# Editing a nanobody against an ArsR-type helix-turn-helix protein

A glutamine sits in a short strand of this target, offering a binder both its backbone and its side chain for hydrogen bonds. The target is an HTH arsR-type domain-containing protein from the TACK group of archaea, and the binder is a nanobody. All structures and binding effects here were computed, not measured, so however plausible, they remain predictions.

Target sequence: MKRGAWSLVEEALGSLGRLKIMRELLRNPRKARTRYSISRATGLKMEDVKAHLETLTEKGWVIQYPYKPRTYRPNMENRLVKLLKQFIEEVERSEAKGPPA

Starting nanobody: QVQLQESGGGLVQAGGSLRLSCAASGRTSSIKIMGWFRQAPGKEREFVAAVTRSGITIYNADSVKGRFTISRDNAKNTVSLQMNSLKPEDTAVYYCAAANVYSAGEDKFDYWGQGTQVTVSS

The two are predicted to dock like this:
Amino acid sequence: MKRGAWSLVEEALGSLGRLKIMRELLRNPRKARTRYSISRATGLKMEDVKAHLETLTEKGWVIQYPYKPRTYRPNMENRLVKLLKQFIEEVERSEAKGPPA
Amino acid sequence: QVQLQESGGGLVQAGGSLRLSCAASGRTSSIKIMGWFRQAPGKEREFVAAVTRSGITIYNADSVKGRFTISRDNAKNTVSLQMNSLKPEDTAVYYCAAANVYSAGEDKFDYWGQGTQVTVSS
């Protein structure tokens, strides 16, 4: 019996830190990023980035590459990651148009 | 419970080609990444190549780039390694491996085949 889709979303995105990481990675999905690069871009502490990436990798939202240092890309094979990218783009379009009256 | 079985190893002259295959059985729906490693006598095991469930190559060792191609057939739960322009330094036991997470770190491959010998004579 498989977990429901909402459980997968909650496990991956139920943290502001993991949302920040996914948003950063999805700006350039083809660019593999190190933990250091992600920490600099998100403002998250390195130890938090490490833990979040472990969770995201285990849950299939991120792919960890074996190079030294390890690099990460969003898992664009995952339909939920594709949907998240579209959602983030829509949110960013709304911000560019300004706040509602 | 995943079982992996390699085939296709053998003796080949330098410049030749071989194609290795690895069949997965058991709980194969849990496999996210499959890969190939090799170990020559007296040397540490070397990560050769890895591919995702959908067939995207995510790793090729620099020593084999342009010569080896990993591919995956999910319908038959197999991964293959096409090895072209073989060199004596490619001589090794080649191991198929599988991971249940989207990580190709060497410590994340929990399932391994028995290995198949590839010998490249000069």

Residues are numbered sequentially along each chain, not by an antibody scheme. That glutamine is the target's Q64, and at the start the nanobody's CDR3 ran alongside it. CDR2 reached the target's Y65, P66, Y67 and E77, while framework F47 rested against P66. Each round edited the best design so far, called the parent sequence. Edited residues always belong to the nanobody.

Round 1. Y59F and Y102F each removed a hydroxyl. In CDR2, Y59 had touched the target's P66 and Y67; in CDR3, Y102 had touched G60, I63 and N75 and paired backbones with Q64. Predicted binding after these edits was on par with that of the parent sequence, which was retained. F102 kept its contacts except N75, and F59 traded its packing for a backbone hydrogen bond to Y67. Elsewhere, hydrogen bonds to the target's E77 vanished and a salt bridge to its R70 appeared, perhaps balancing out.

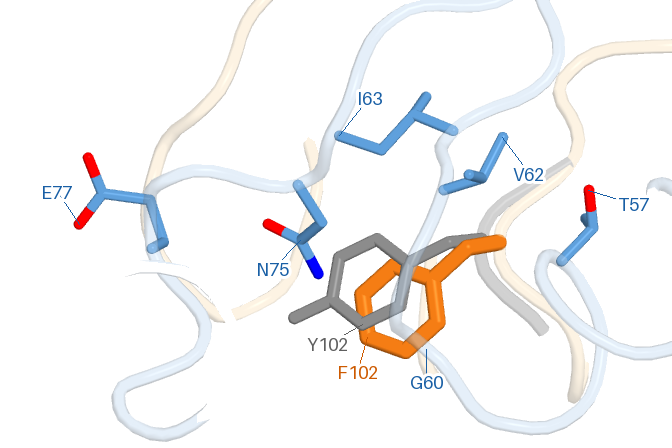
Y102F near the target's G60, I63 and N75, with the old side chain gray, the new one orange and target residues blue. Each close-up shows one of several predicted models, with close polar atoms joined by dashes; the text counts only contacts that most of the models share.

Round 2. I58R and V101Y enlarged a CDR2 residue lying against the target's Y65 and a CDR3 residue grazing its helix at T57 and E58. For this variant, predicted affinity declined sharply. No reliable pose emerged, though added charge or bulk may have disrupted the fit.

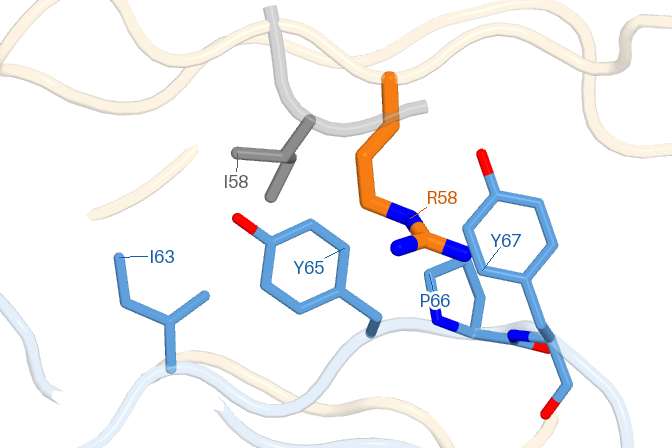
I58R laid onto the parent's pose, near the target's Y65 and P66.

Round 3. I58L rearranged the side chain touching the target's Y65, and D107N neutralized a CDR3 residue just within reach of its R70. Following these edits, the modelled complex was less stable. Its pose was uncertain, but losing an acid near an arginine could have contributed.

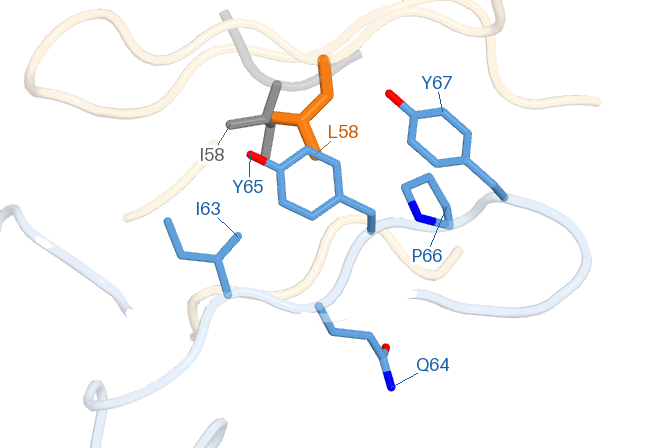
I58L beside the target's Y65 and P66.

Round 4. Y59W enlarged the ring against the target's P66 and Y67, while Y102S removed the one over G60, I63 and N75. The pair was predicted to be strongly affinity-reducing. The model gave no dependable pose; serine probably left that patch uncovered, though the tryptophan may also have fitted poorly.

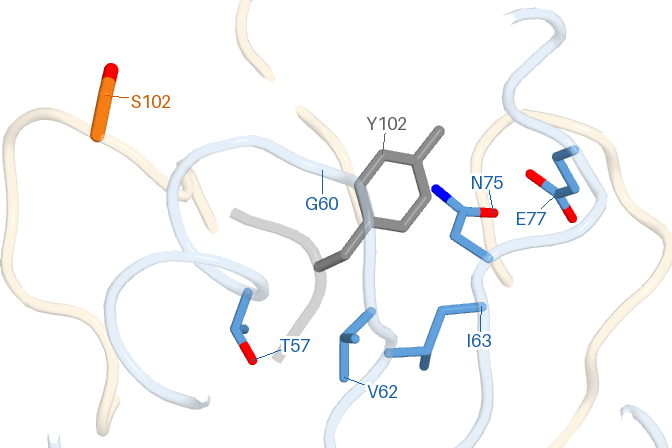
Y102S laid onto the parent's pose, near the target's G60, I63 and N75.

Round 5. S54M replaced a CDR2 hydrogen bond donor to the target's E77, and A104S added a hydroxyl where CDR3 met Q64 and P66. With these edits, predicted binding worsened greatly. The geometry was unresolved, but methionine cannot replace serine's bond to a carboxylate, and a hydroxyl may suit the proline surface poorly.

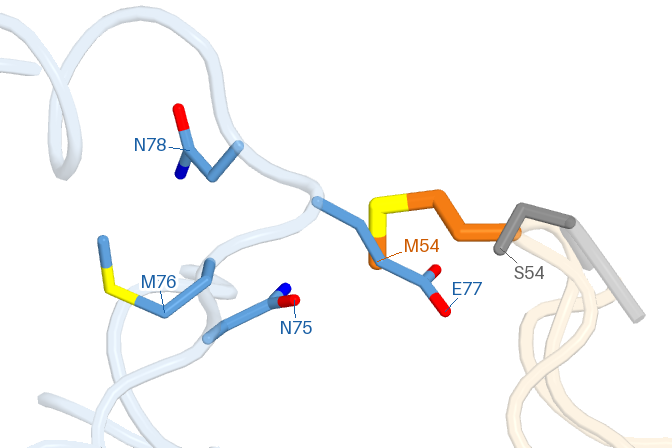
S54M laid onto the parent's pose, near the target's N75 and E77.

Round 6. S103N lengthened the CDR3 residue hydrogen-bonded to the target's Q64, and D107N again removed the charge near R70. Computed binding afterward was far worse than that of the parent sequence, with no trustworthy pose. The drop exceeded that of round 3, which shared D107N, hinting that asparagine fitted position 103 badly.

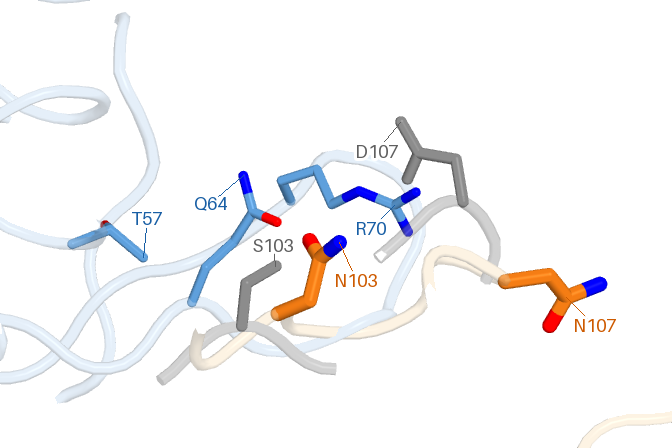
S103N and D107N laid onto the parent's pose, near the target's Q64 and R70.

Round 7. Y102H put a smaller, more polar ring over the target's G60 and I63, and E106D shortened a CDR3 acid that brushed R70. Predicted affinity fell steeply. No convincing pose was found, so poorer coverage by histidine is only a possible cause.

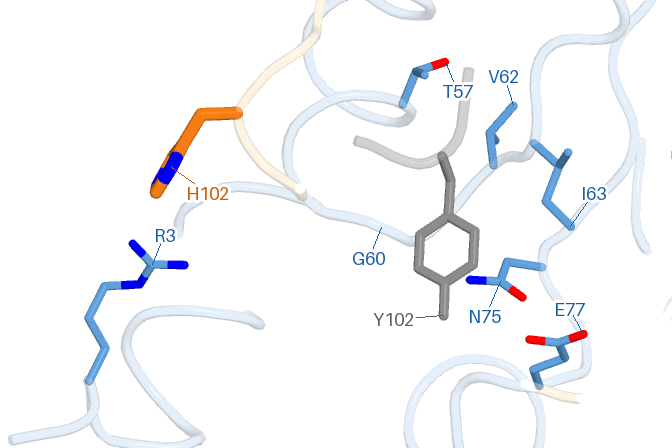
Y102H laid onto the parent's pose, near the target's G60, I63 and N75.

Round 8. I58A trimmed the side chain against the target's Y65, and Y102D placed an acid where the ring had covered G60 and I63. The modelled complex became much less stable. It could not be placed reliably, but both edits removed nonpolar surface, and burying an unpaired charge is usually costly.

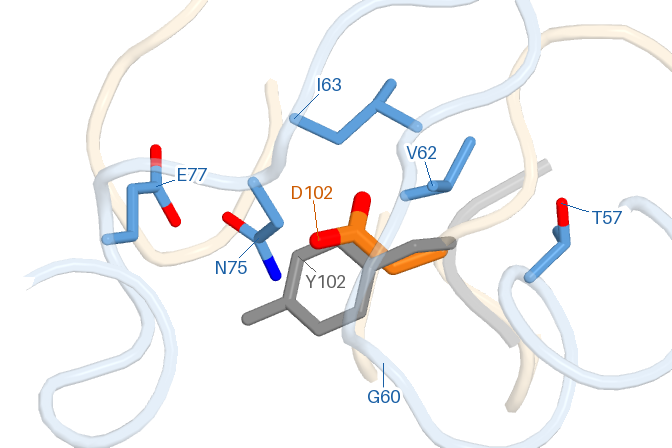
Y102D laid onto the parent's pose, near the target's G60, I63 and N75.

Round 9. R53W replaced a CDR2 arginine that skimmed the target's E77, and A104M extended the alanine beside Q64 and P66. Together they were predicted to enhance affinity, and the variant became the parent sequence. M104 kept the backbone bond to Q64 and lay against both Y65 and P66, while the nanobody's I58 left Y65 and its S54 packed less closely with E77. W53 made no lasting contact, so methionine's flexible, nonpolar reach is the likelier explanation, though it was not tested alone.

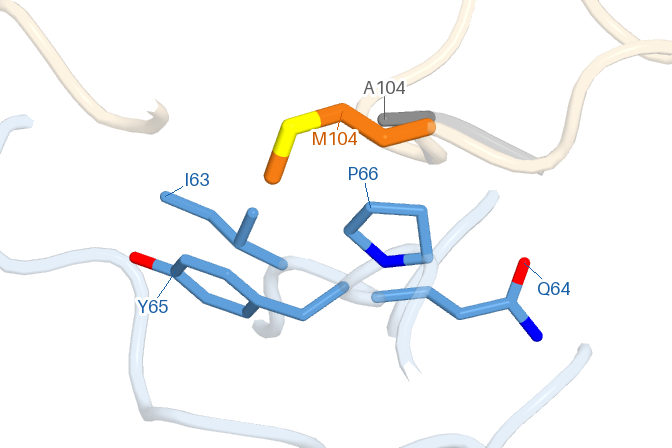
A104M beside the target's Q64, Y65 and P66.

Round 10. S54V removed the hydroxyl bonded to the target's E77, and M104I put a branched side chain against Y65 and P66. Here predicted binding deteriorated badly. The pose was unreliable; valine cannot supply that hydrogen bond, and isoleucine may lack methionine's reach.

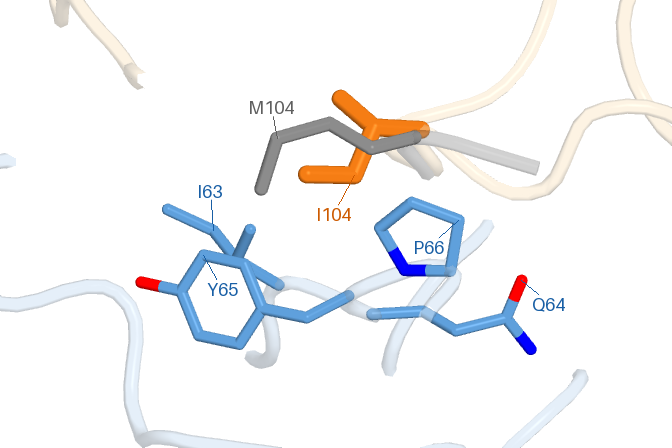
M104I beside the target's Q64, Y65 and P66.

Round 11. Y102W enlarged the ring over the target's G60 and I63, and S103K replaced the serine bonded to Q64 with a long cation. Binding was expected to be far weaker than that of the parent sequence. No clear pose resulted, possibly because the larger residues crowded the backbone pairing.

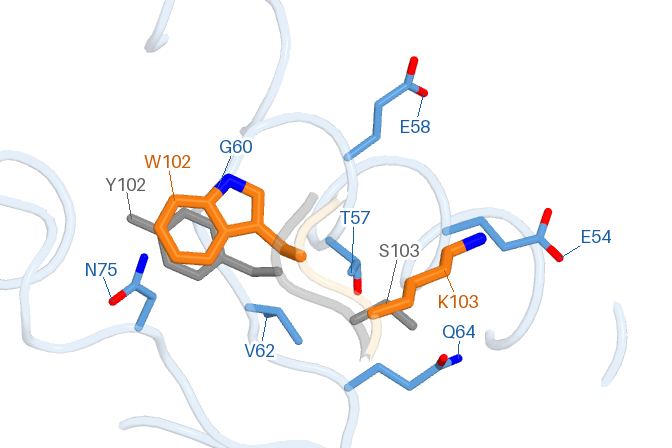
Y102W and S103K near the target's G60, Q64 and N75.

Round 12. I56L reshaped a CDR2 residue touching the target's E77, and D107E lengthened an acid that by now had no persistent contact. Predicted affinity improved greatly, and both edits entered the parent sequence. E107 formed a salt bridge with the target's R70, plausibly thanks to its extra methylene. L56 stayed against E77, while the nanobody's neighboring T57 gained hydrogen bonds to E77 and contact with I63. Y102 lost touch with the target's N75. Either loop, or both, could account for the gain.

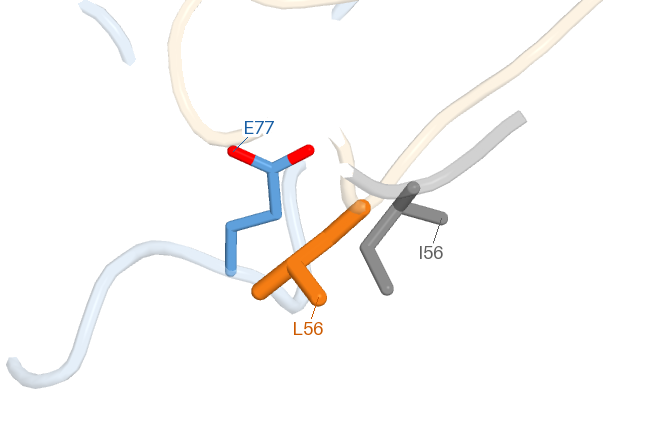
I56L beside the target's E77.

Round 13. S54K replaced the serine bonded to the target's E77. Y102I removed the ring over G60 and I63, at a position whose backbone now bonded to the target's T57 as well as Q64. Following these edits, the computed complex was far less stable, and its pose was uncertain. A positive charge near E77 was apparently not enough to offset losing the serine and the ring.

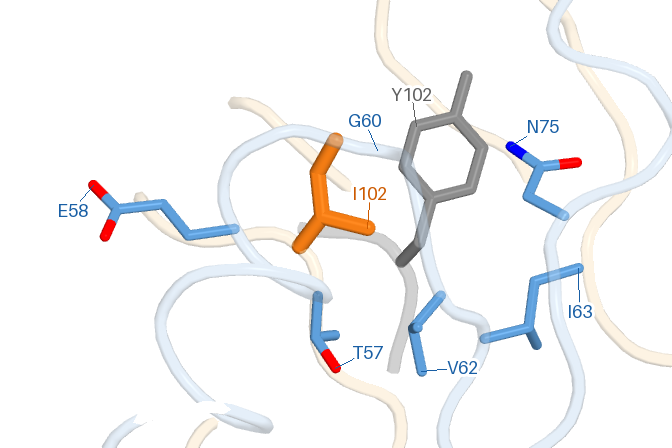
Y102I near the target's T57, G60 and I63.

Round 14. T57R replaced the CDR2 threonine engaging the target's I63 and E77, and K108L replaced a CDR3 lysine at the fringe of Q64. The combination was predicted to reduce affinity severely. No credible pose emerged, but arginine may have been too long for the place threonine occupied.

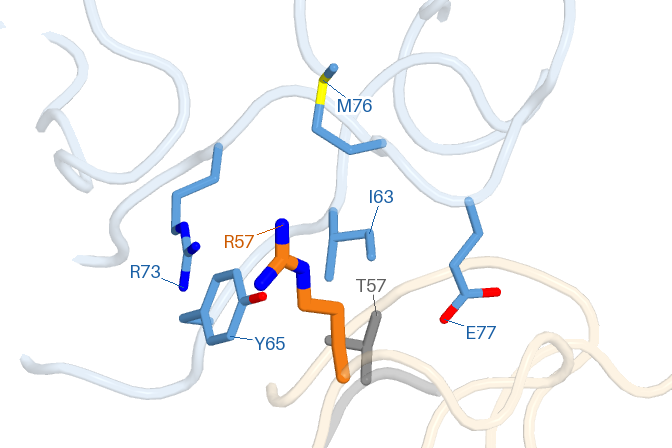
T57R laid onto the parent's pose, near the target's I63 and E77.

Round 15. Y59Q removed a ring now spanning the target's Y65, P66 and Y67, while M104Y added one beside Y65 and P66. Predicted binding worsened greatly. Y104 kept methionine's contacts and added I63, but Q59 held no stable contact. The nanobody's L56 and T57 lost contacts with the target's E77 and I63, although its S54 and I58 regained some packing. The missing ring, displacement by Y104, or both may have loosened CDR2.

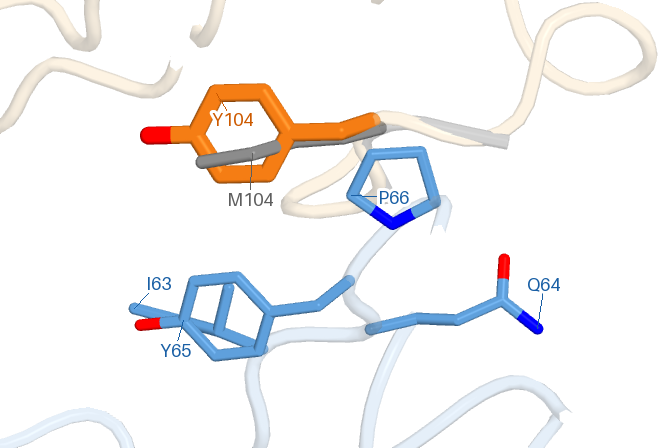
M104Y beside the target's I63, Y65 and P66.

Round 16. G105A added a methyl to a CDR3 glycine grazing the target's Q64 and R70, and K108R changed the cation at the edge of Q64. Predicted binding was better than that of the parent sequence, and both edits were carried forward. A105 settled against R70, while R108 only brushed the target's E54 and Q64. Alanine may have filled a small gap or stiffened the loop, though its effect was not isolated.

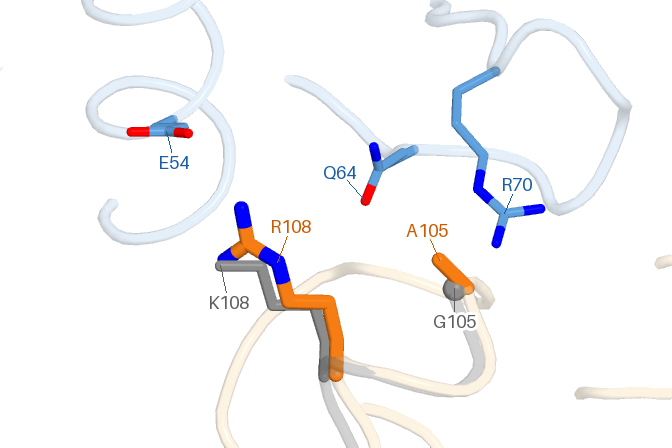
G105A and K108R near the target's E54, Q64 and R70.

Round 17. Y102L made the side chain over the target's G60 and I63 aliphatic, and S103G removed the one bonded to Q64. For this variant, computed affinity dropped sharply. L102 kept tyrosine's contacts and reached the target's N75, and R108 gained a hydrogen bond to Q64, but G103 barely met the target. Losing serine's bond and loosening the backbone may have mattered, as may losing the flat ring.

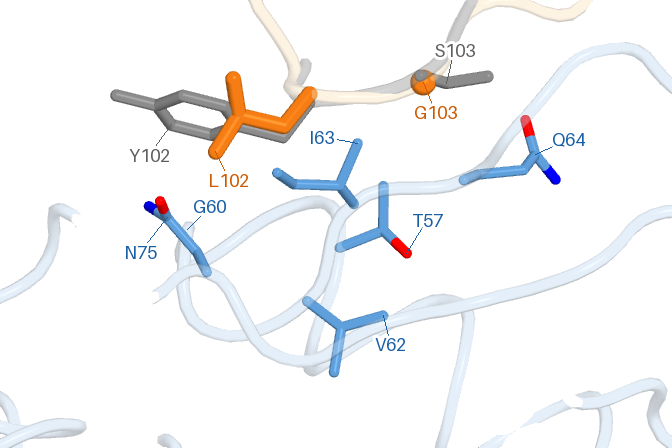
Y102L and S103G near the target's G60, I63 and Q64.

The best design came from round 16 and carried R53W, I56L, A104M, G105A, D107E and K108R. It was predicted to bind far better than the starting nanobody, with a confidently modelled interface.

Final nanobody: QVQLQESGGGLVQAGGSLRLSCAASGRTSSIKIMGWFRQAPGKEREFVAAVTWSGLTIYNADSVKGRFTISRDNAKNTVSLQMNSLKPEDTAVYYCAAANVYSMAEERFDYWGQGTQVTVSS

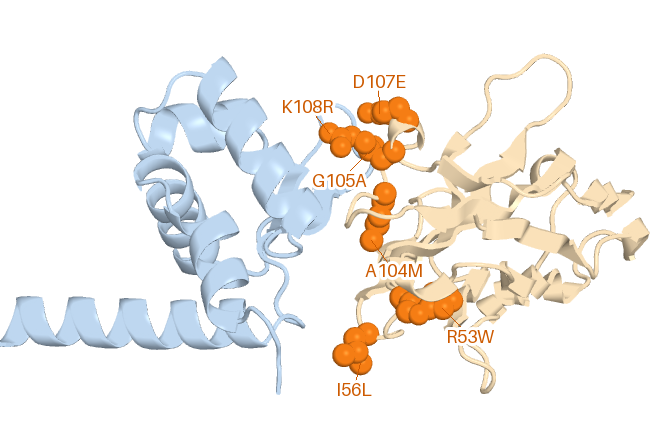
The whole final complex, with the target pale blue, the nanobody pale orange and side chains that differ from the start as orange spheres.

Because edits came in pairs, the preferences at single positions are inferences. The predictions favor a CDR3 that pairs its backbone with the target's Q64 through positions 102 and 104. They favor tyrosine, or perhaps phenylalanine, at 102 over the target's G60 and I63, serine at 103 to bond with Q64, and methionine at 104 against Y65 and P66. The target's R70 appears best served by alanine at 105 and glutamate at 107.

In CDR2, they favor small hydroxyl residues at 52, 54 and 57 around the target's E77, with leucine at 56 alongside. A tyrosine-sized ring at 59 and framework F47 cover the target's P66 region. They argue against long cations in place of the bonding serines and threonines, against small, polar or oversized replacements at 102, and against removing the acid near R70.